Redesigning a minibinder for a Streptomyces C40 peptidase

The target is a C40 family peptidase from Streptomyces.

Target sequence: AMDQLSSQQVEALKKVQEKQRELAQQRQEASAKLKDLSDTRAELKKQKQDVQGKLASAQKLLNSLTAKEKAALAAQEQERATRASERVDLGHAKAASGRAGAAFAAAESVIGAPYIYGHSGPTTFDCSGLTSWAYAQAGVSIPRTSEAQANAGTRIYSQSALQVGDLVIFYGDQHHVGLYAGGGQVLHAPHSGAVVRYESIGNMPFQFGVRI

Starting binder: MTPLEIILALLDRGDLDDETREVMKQSFIELTRKIEANPGYTADQIHMIGEGIGDRRAREAGFSDERTKEMMGKFAPYMAVFVKLVEEERAAAQ

Computed backbone of the complex, before any changes:
Amino acid sequence: AMDQLSSQQVEALKKVQEKQRELAQQRQEASAKLKDLSDTRAELKKQKQDVQGKLASAQKLLNSLTAKEKAALAAQEQERATRASERVDLGHAKAASGRAGAAFAAAESVIGAPYIYGHSGPTTFDCSGLTSWAYAQAGVSIPRTSEAQANAGTRIYSQSALQVGDLVIFYGDQHHVGLYAGGGQVLHAPHSGAVVRYESIGNMPFQFGVRI
Amino acid sequence: MTPLEIILALLDRGDLDDETREVMKQSFIELTRKIEANPGYTADQIHMIGEGIGDRRAREAGFSDERTKEMMGKFAPYMAVFVKLVEEERAAAQ
């Protein structure tokens, strides 16, 4: 028979059982926290691998742009610029002068030439290098930088008053320039990776023209 | 990772002197701010603006014309990568 446990022995047993339940709950809580930390660590490891993969892909692209593939991309851009020039409508705008017409014709002769910062011809150009080279072919010297070219002649604030061969200054800081081509088009060297081409004047924030 | 975070990480890996690296980093930071303020900029506009920023910041840092030209030659491939990353981010957001 099991009737000989004292009232004090039953109470002590209950206290032990309460303590054991509290410890079991604490173990459960610790285990749940450990699982949450393990899940967080696994997720962070996956995120790190994804970041490393994206960075590796970007590095590979950077390396290809500094290697032999530059020539193939330049040829592709040159062919695209030539095809686009065959489709452009320049309208009937007249040259501002004989010299302006000759400068524009010189710039047309180099459609497809690669953009290279700091170059002013005869085979590669930056934006103001193209315009200064073009006018030099017509016997006219203009400043080398776009900012200086902004002050090289009479400013024209109305696009409708532009004539072929006028300089066209873009952006508030005057960092870009081209030659007005007629029909709302500008002939320019836009940026690295591009080539001398026509561009709609509406694609860039017009500031003013400059008549040389 | 954002296009800015990627390009800054690539610049840290690049064979660049510290002044040139800093000029380039600040150029991409400023360009990113302009893109955020004008979400309608095309890839060509981003490219032109970024090269304008790089040129200006090199001059403000006191670079000679020759050093600026050298830096801009190194800057060009980073710009091309950055523009492509921006285009990819825009395409993914649709």

Every structure and binding effect described here is computed rather than measured.

Step 1 makes I6->H and L10->I in the binder's first helix, where I6 grazes target L55 and A58, and L10 rests against both and Q59. With these changes, the target is predicted to find the binder a looser partner. Neither new residue holds a steady contact and the binder shifts, perhaps because polar histidine suits this greasy patch poorly. The starting design remains the parent, the best design so far.

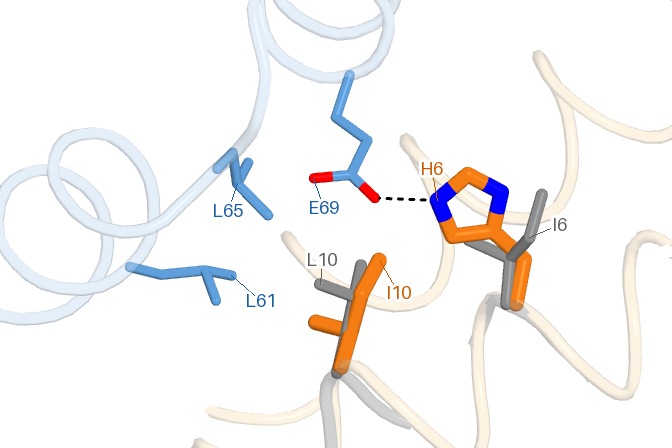
L10->I and I6->H near target L61, L65 and E69, with the old binder overlaid on the new pose, old side chains gray, new ones orange and target residues blue. Here and below, any dashes link polar atoms that lie close in one sampled model; some don't hold up in repeat predictions, and the text doesn't count them.

Step 2 combines Y41->W in a loop with M48->Q and G52->H in helix 3. Y41 has no lasting contact, M48 lies against target H176, P190, H191 and M204, and G52 just reaches H175. The predicted affinity exceeds the parent's, and all three changes carry forward. Q48 hydrogen-bonds to target Y171, H176 and the P190 backbone, while H52 bonds to D173 and leans on H175. W41 makes no steady contact, so the new polar pairings are the likelier cause, though neither is tested alone.

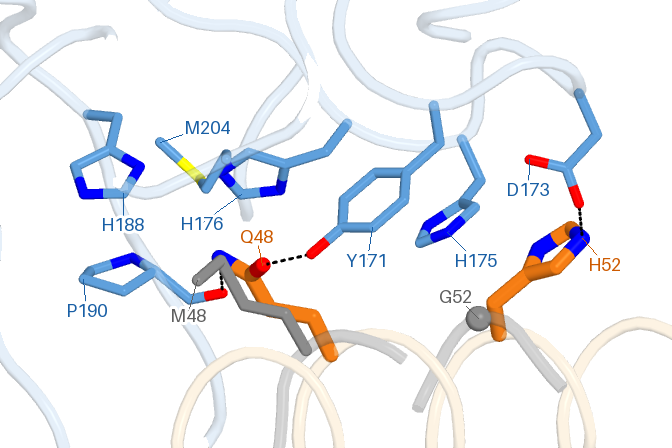
M48->Q and G52->H among target Y171, D173, H175, H176 and P190.

Step 3 tries E51->P, D55->Y and K69->Q. Binder E51 hydrogen-bonds to target S192 and D55 to Y117, while K69, in helix 4, touches Y117 and G118. As modeled, the trio appears to impair binding severely. All three positions disengage and the binder moves, possibly because proline both removes the S192 bonds and strains helix 3.

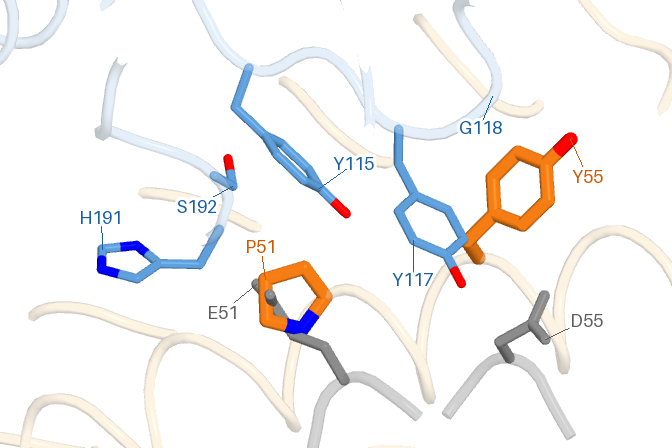
E51->P and D55->Y beside target Y117, H191 and S192.

Step 4 shortens two side chains with E51->D and V81->A, at the partner of target S192 and at a helix 4 contact with target L61 and L62. In this variant, the computed bond with the target is weaker than in the parent. D51 keeps the hydrogen bonds but no longer nestles against S192, and A81 reaches only L61, suggesting a cost in close packing.

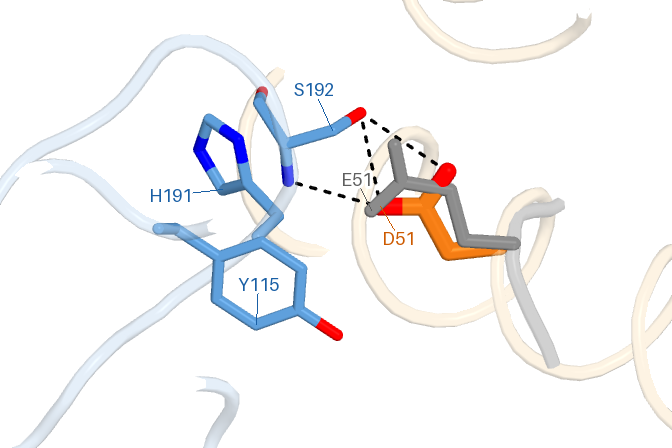
E51->D with target Y115, H191 and S192.

Step 5 brings I49->L and M72->Y, at residues that lie against target Y171 and Y117 respectively. With these applied, binding is expected to be greatly reduced. L49 moves to target H175, and Y72 stays on Y117 while binder K69 loses it. Either the altered branching or crowding by the new ring could be responsible.

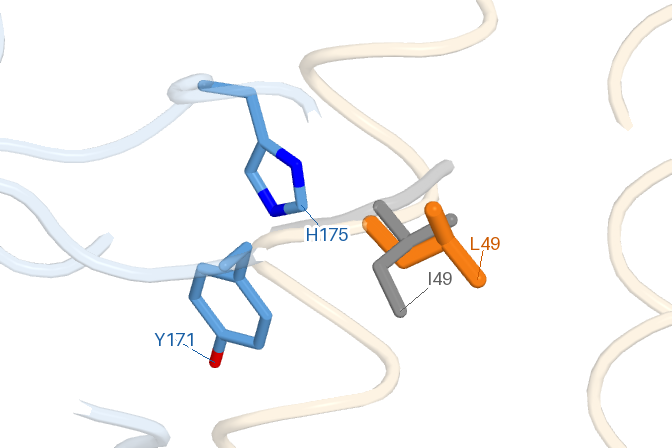
I49->L near target Y171 and H175.

Step 6 makes E51->I, K69->I and K84->F, replacing charged residues that meet target S192, the Y117 loop and L61 respectively. The predicted outcome is a large loss of binding. The binder shifts, with I51 on target H191, I69 on S192 and G193, and F84 still on L61. Binder D44 also loses its salt bridge to target R197. The new greasy contacts apparently cannot replace the polar ones.

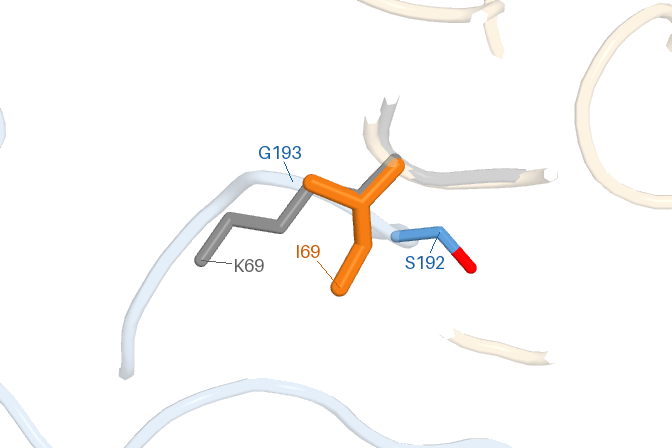
K69->I near target S192 and G193, with the old binder overlaid on the new pose.

Step 7 tries I49->V, P77->R and Y78->E. I49 touches target Y171, while in helix 4 P77 meets L65 and T66, and Y78 meets L62. The target is expected to find this binder a far looser partner. V49 keeps Y171 and adds H175, but R77 and E78 put charges against target leucines, probably a poor match.

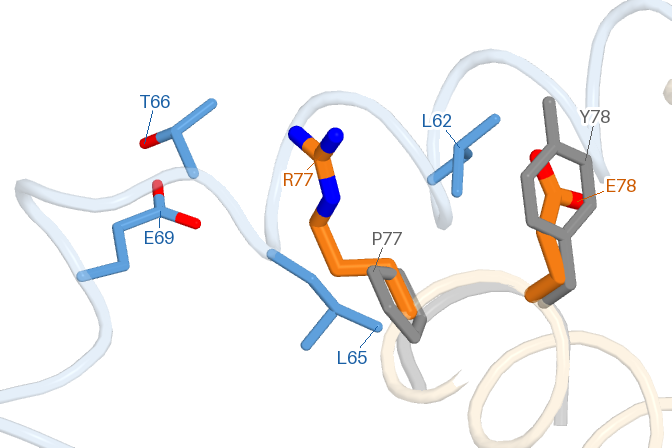
P77->R and Y78->E facing target L62, L65, T66 and E69.

Step 8 pairs L10->I with M72->L. In the parent, L10 spans target L55, A58, Q59 and L62, and M72 rests on Y117. The modeled affinity trails the parent's. I10 reaches only A58 and Q59, while L72 keeps Y117. The cost could lie in isoleucine's narrower reach or in losing methionine's flexible fit to the ring.

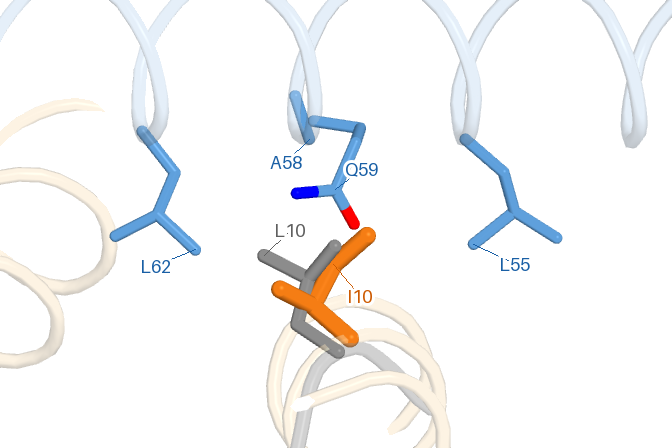
L10->I against target L55, A58, Q59 and L62.

Step 9 combines R13->Y, H52->F and A76->P. R13 touches target L55, H52 engages D173 and H175, and A76 skims target E69 and S192. In the model, these appear to damage binding badly. No reliable placement emerges, so contacts cannot explain it, although phenylalanine cannot hydrogen-bond to D173 and proline may distort helix 4.

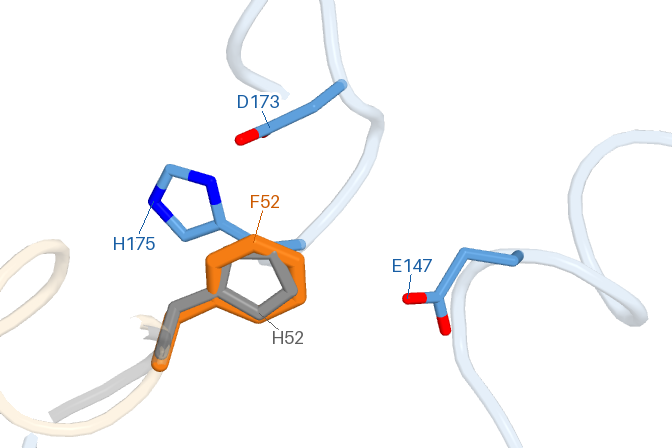
H52->F with target E147, D173 and H175.

Step 10 makes D55->Y and A80->R, where D55 bonds to target Y117 and A80 brushes L65. This variant's predicted hold is much weaker than the parent's. R80 reaches target L65 and G193, and Y55 touches Y117 without a hydrogen bond. Binder T68 and K69 both lose Y117, so the added ring may displace them.

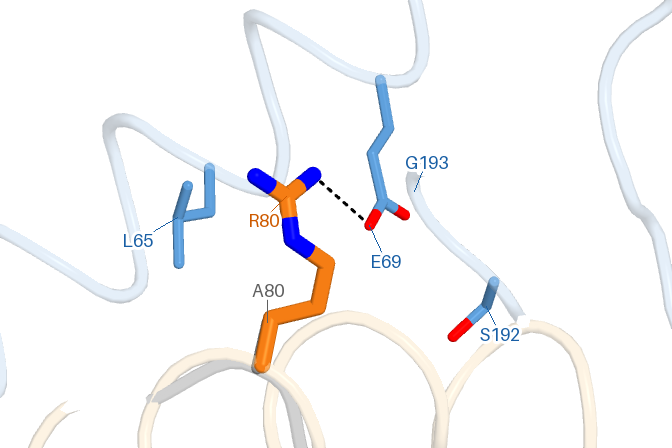
A80->R among target L65, E69, S192 and G193.

Step 11 tries H47->N, E51->S and K84->M. H47 hydrogen-bonds to target H191 and S192, E51 also holds S192, and K84 lies on L61. With these in place, computed binding falls sharply. M84 keeps L61, but N47 and S51 make no lasting contact, probably being too short to reach the target loop.

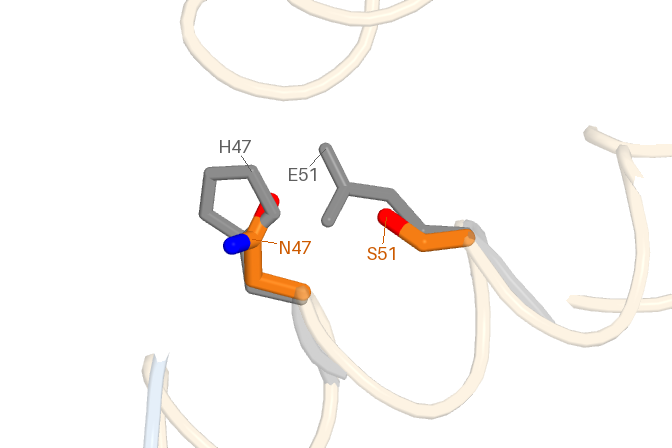
H47->N and E51->S, with the old binder overlaid on the new pose and no target residue near enough to draw.

Step 12 pairs Q48->Y with A76->E. Q48 bonds to target Y171, H176 and P190, while A76 lies at the fringe of target E69 and S192. The result is a steep loss of predicted binding. The binder cannot be placed with confidence, so crowding of glutamine's pocket by tyrosine is only a guess.

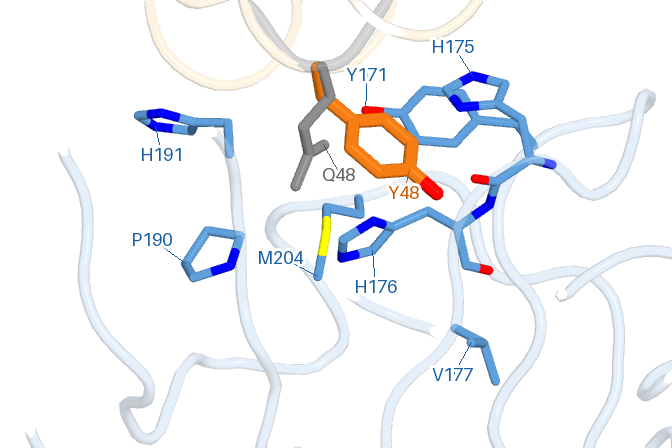
Q48->Y overlaid on the parent's pose, among target Y171, H176, P190 and H191.

Step 13 makes E51->I, M72->K and Y78->F, at contacts with target S192, Y117 and L62 respectively. The target is predicted to find this a much looser partner. There is no trustworthy pose to inspect, but isoleucine cannot supply glutamate's hydrogen bonds, which may contribute.

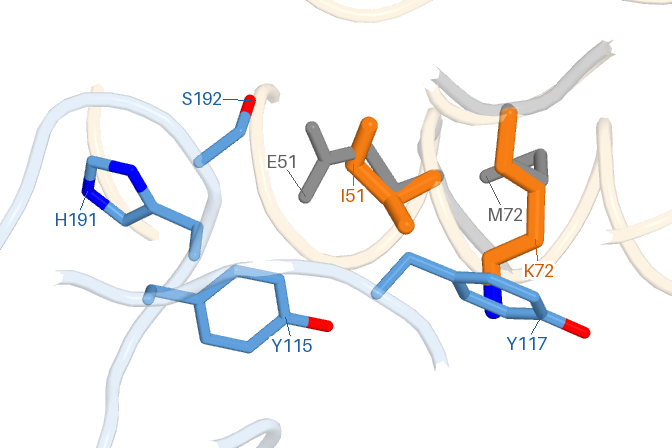
E51->I and M72->K overlaid on the parent's pose, near target Y117, H191 and S192.

Step 14 combines A9->Q, at a contact with target L55, and E51->Y, at the partner of S192. The computed affinity falls far below the parent's. Again the placement is uncertain and offers no explanation, though the result fits a preference for glutamate at binder position 51.

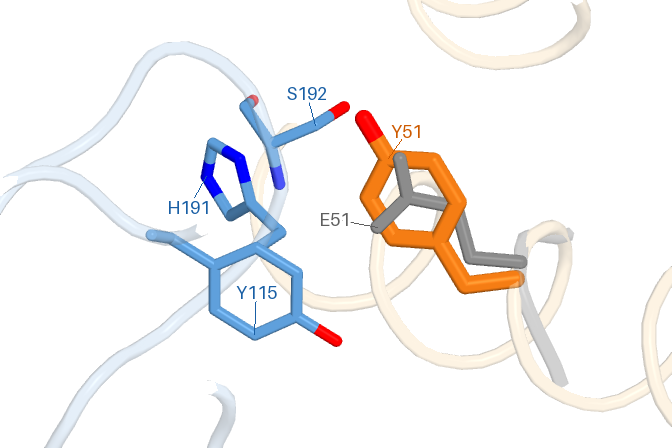
E51->Y overlaid on the parent's pose, beside target Y115, H191 and S192.

Step 15 tries M1->L, L10->I and D55->P. M1 touches target V51, L10 covers the patch around A58, and D55 bonds to Y117. As modeled, the set appears to leave binding about the same, and the parent stays. L1 keeps V51, I10 holds A58 and Q59, and P55 rests on Y117. Aspartate's hydrogen bond seems dispensable, unless another change compensates.

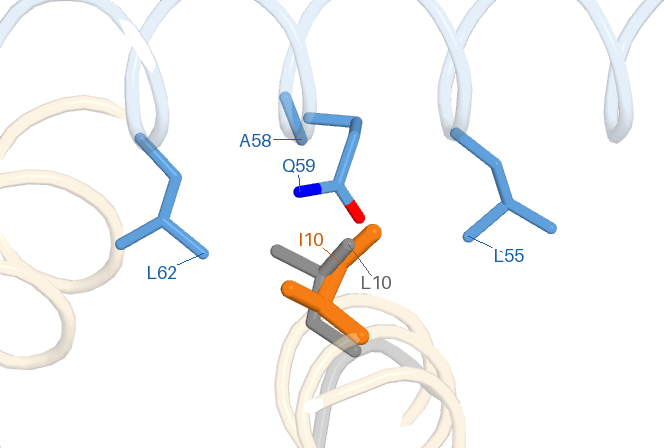
L10->I beside target L55, A58, Q59 and L62.

Step 16 makes R13->S and D55->E, where R13 leans on target L55 and D55 bonds to Y117. In this variant, predicted binding is stronger than in the parent, and both changes carry forward. S13 only grazes target Q59, while E55 still touches and hydrogen-bonds to Y117. The longer acid may reach more comfortably, but removing the arginine could also matter.

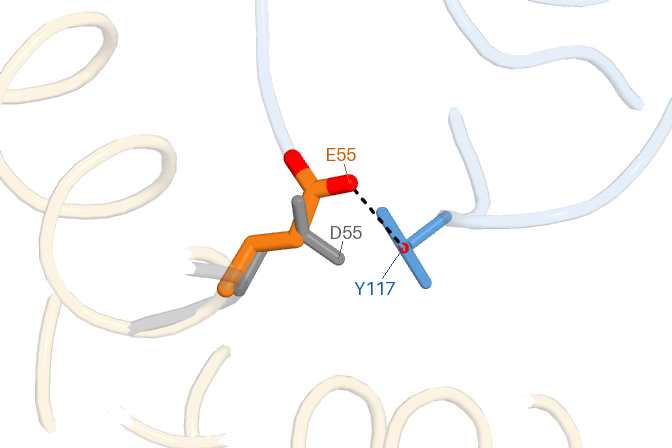
D55->E next to target Y117.

Step 17 combines D44->N, E55->F and K69->L. D44 bonds to target H191 and forms a salt bridge with R197, despite the like charge of E199 nearby, while E55 and K69 both meet Y117. With these applied, binding is expected to drop steeply. N44 bonds to H191 and R197 without the charge pairing. F55 and L69 still touch Y117, but its hydrogen bonds from binder E55 and R59 are gone. These polar losses probably add up.

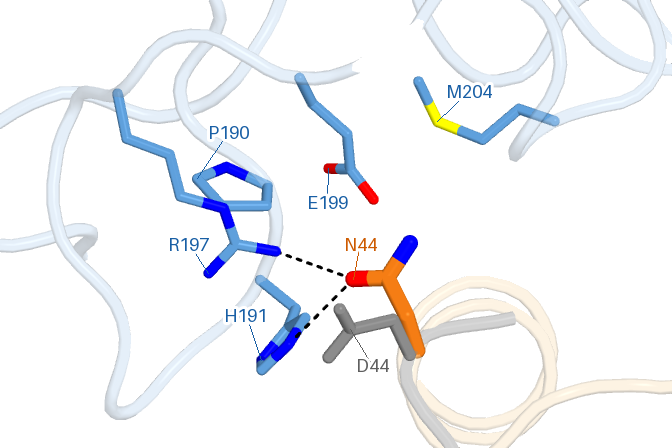
D44->N near target H191, R197 and E199.

Step 18 tries A9->L, H47->Y and A61->N. A9 skims target L55, H47 bonds to H191 and S192, and A61 has no regular partner. The computed outcome is a loss of binding. L9 makes only glancing contact and N61 none that lasts. Y47 rests on H191 without histidine's hydrogen bonds, the likeliest cause.

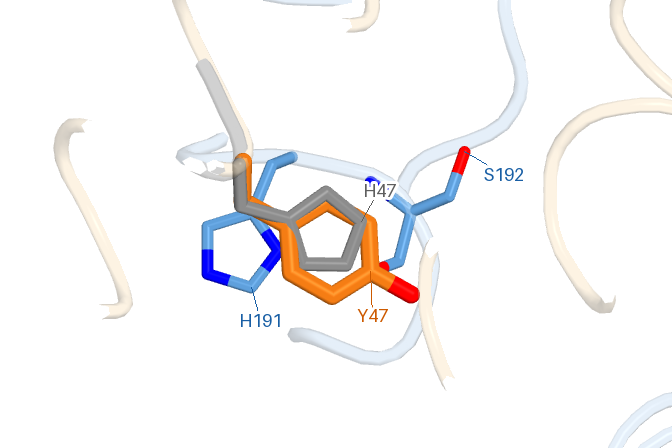
H47->Y beside target H191 and S192.

The best design overall comes from step 16 and carries R13->S, Y41->W, M48->Q, G52->H and D55->E. It is predicted to bind far better than the start, with a confidently modeled interface.

Final binder: MTPLEIILALLDSGDLDDETREVMKQSFIELTRKIEANPGWTADQIHQIGEHIGERRAREAGFSDERTKEMMGKFAPYMAVFVKLVEEERAAAQ

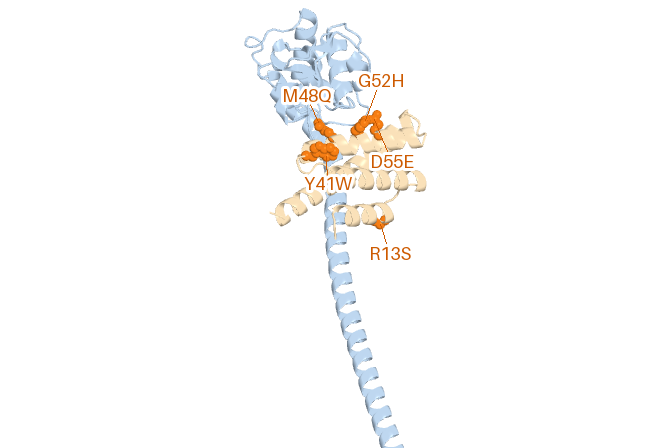
The final complex, with the target pale blue, the binder pale orange and side chains that differ from the start as orange spheres.

The predictions favor a polar face on binder helix 3, matched to the target's loops and strands. That means an acid at 44 for target R197, histidine at 47 for H191 and S192, glutamine at 48 for Y171, H176 and P190, and histidine at 52 for D173. Glutamate suits position 51, opposite S192: every variant replacing it fares worse, although each carries other changes too. Around target Y117, the favored binder residues are E55, R59, T68, K69 and M72.

Nonpolar contact completes the predicted interface, with binder I49 on target Y171, and binder M1, I6, L10, Y78, V81 and K84 along the target's leucine-rich helix. With the caution that all changes come in groups, the predictions argue against shortening the residues that reach S192, putting tyrosine or phenylalanine at binder positions 47, 48, 51, 52, 55 or 72, and placing charges at 77 and 78 against the target's leucines.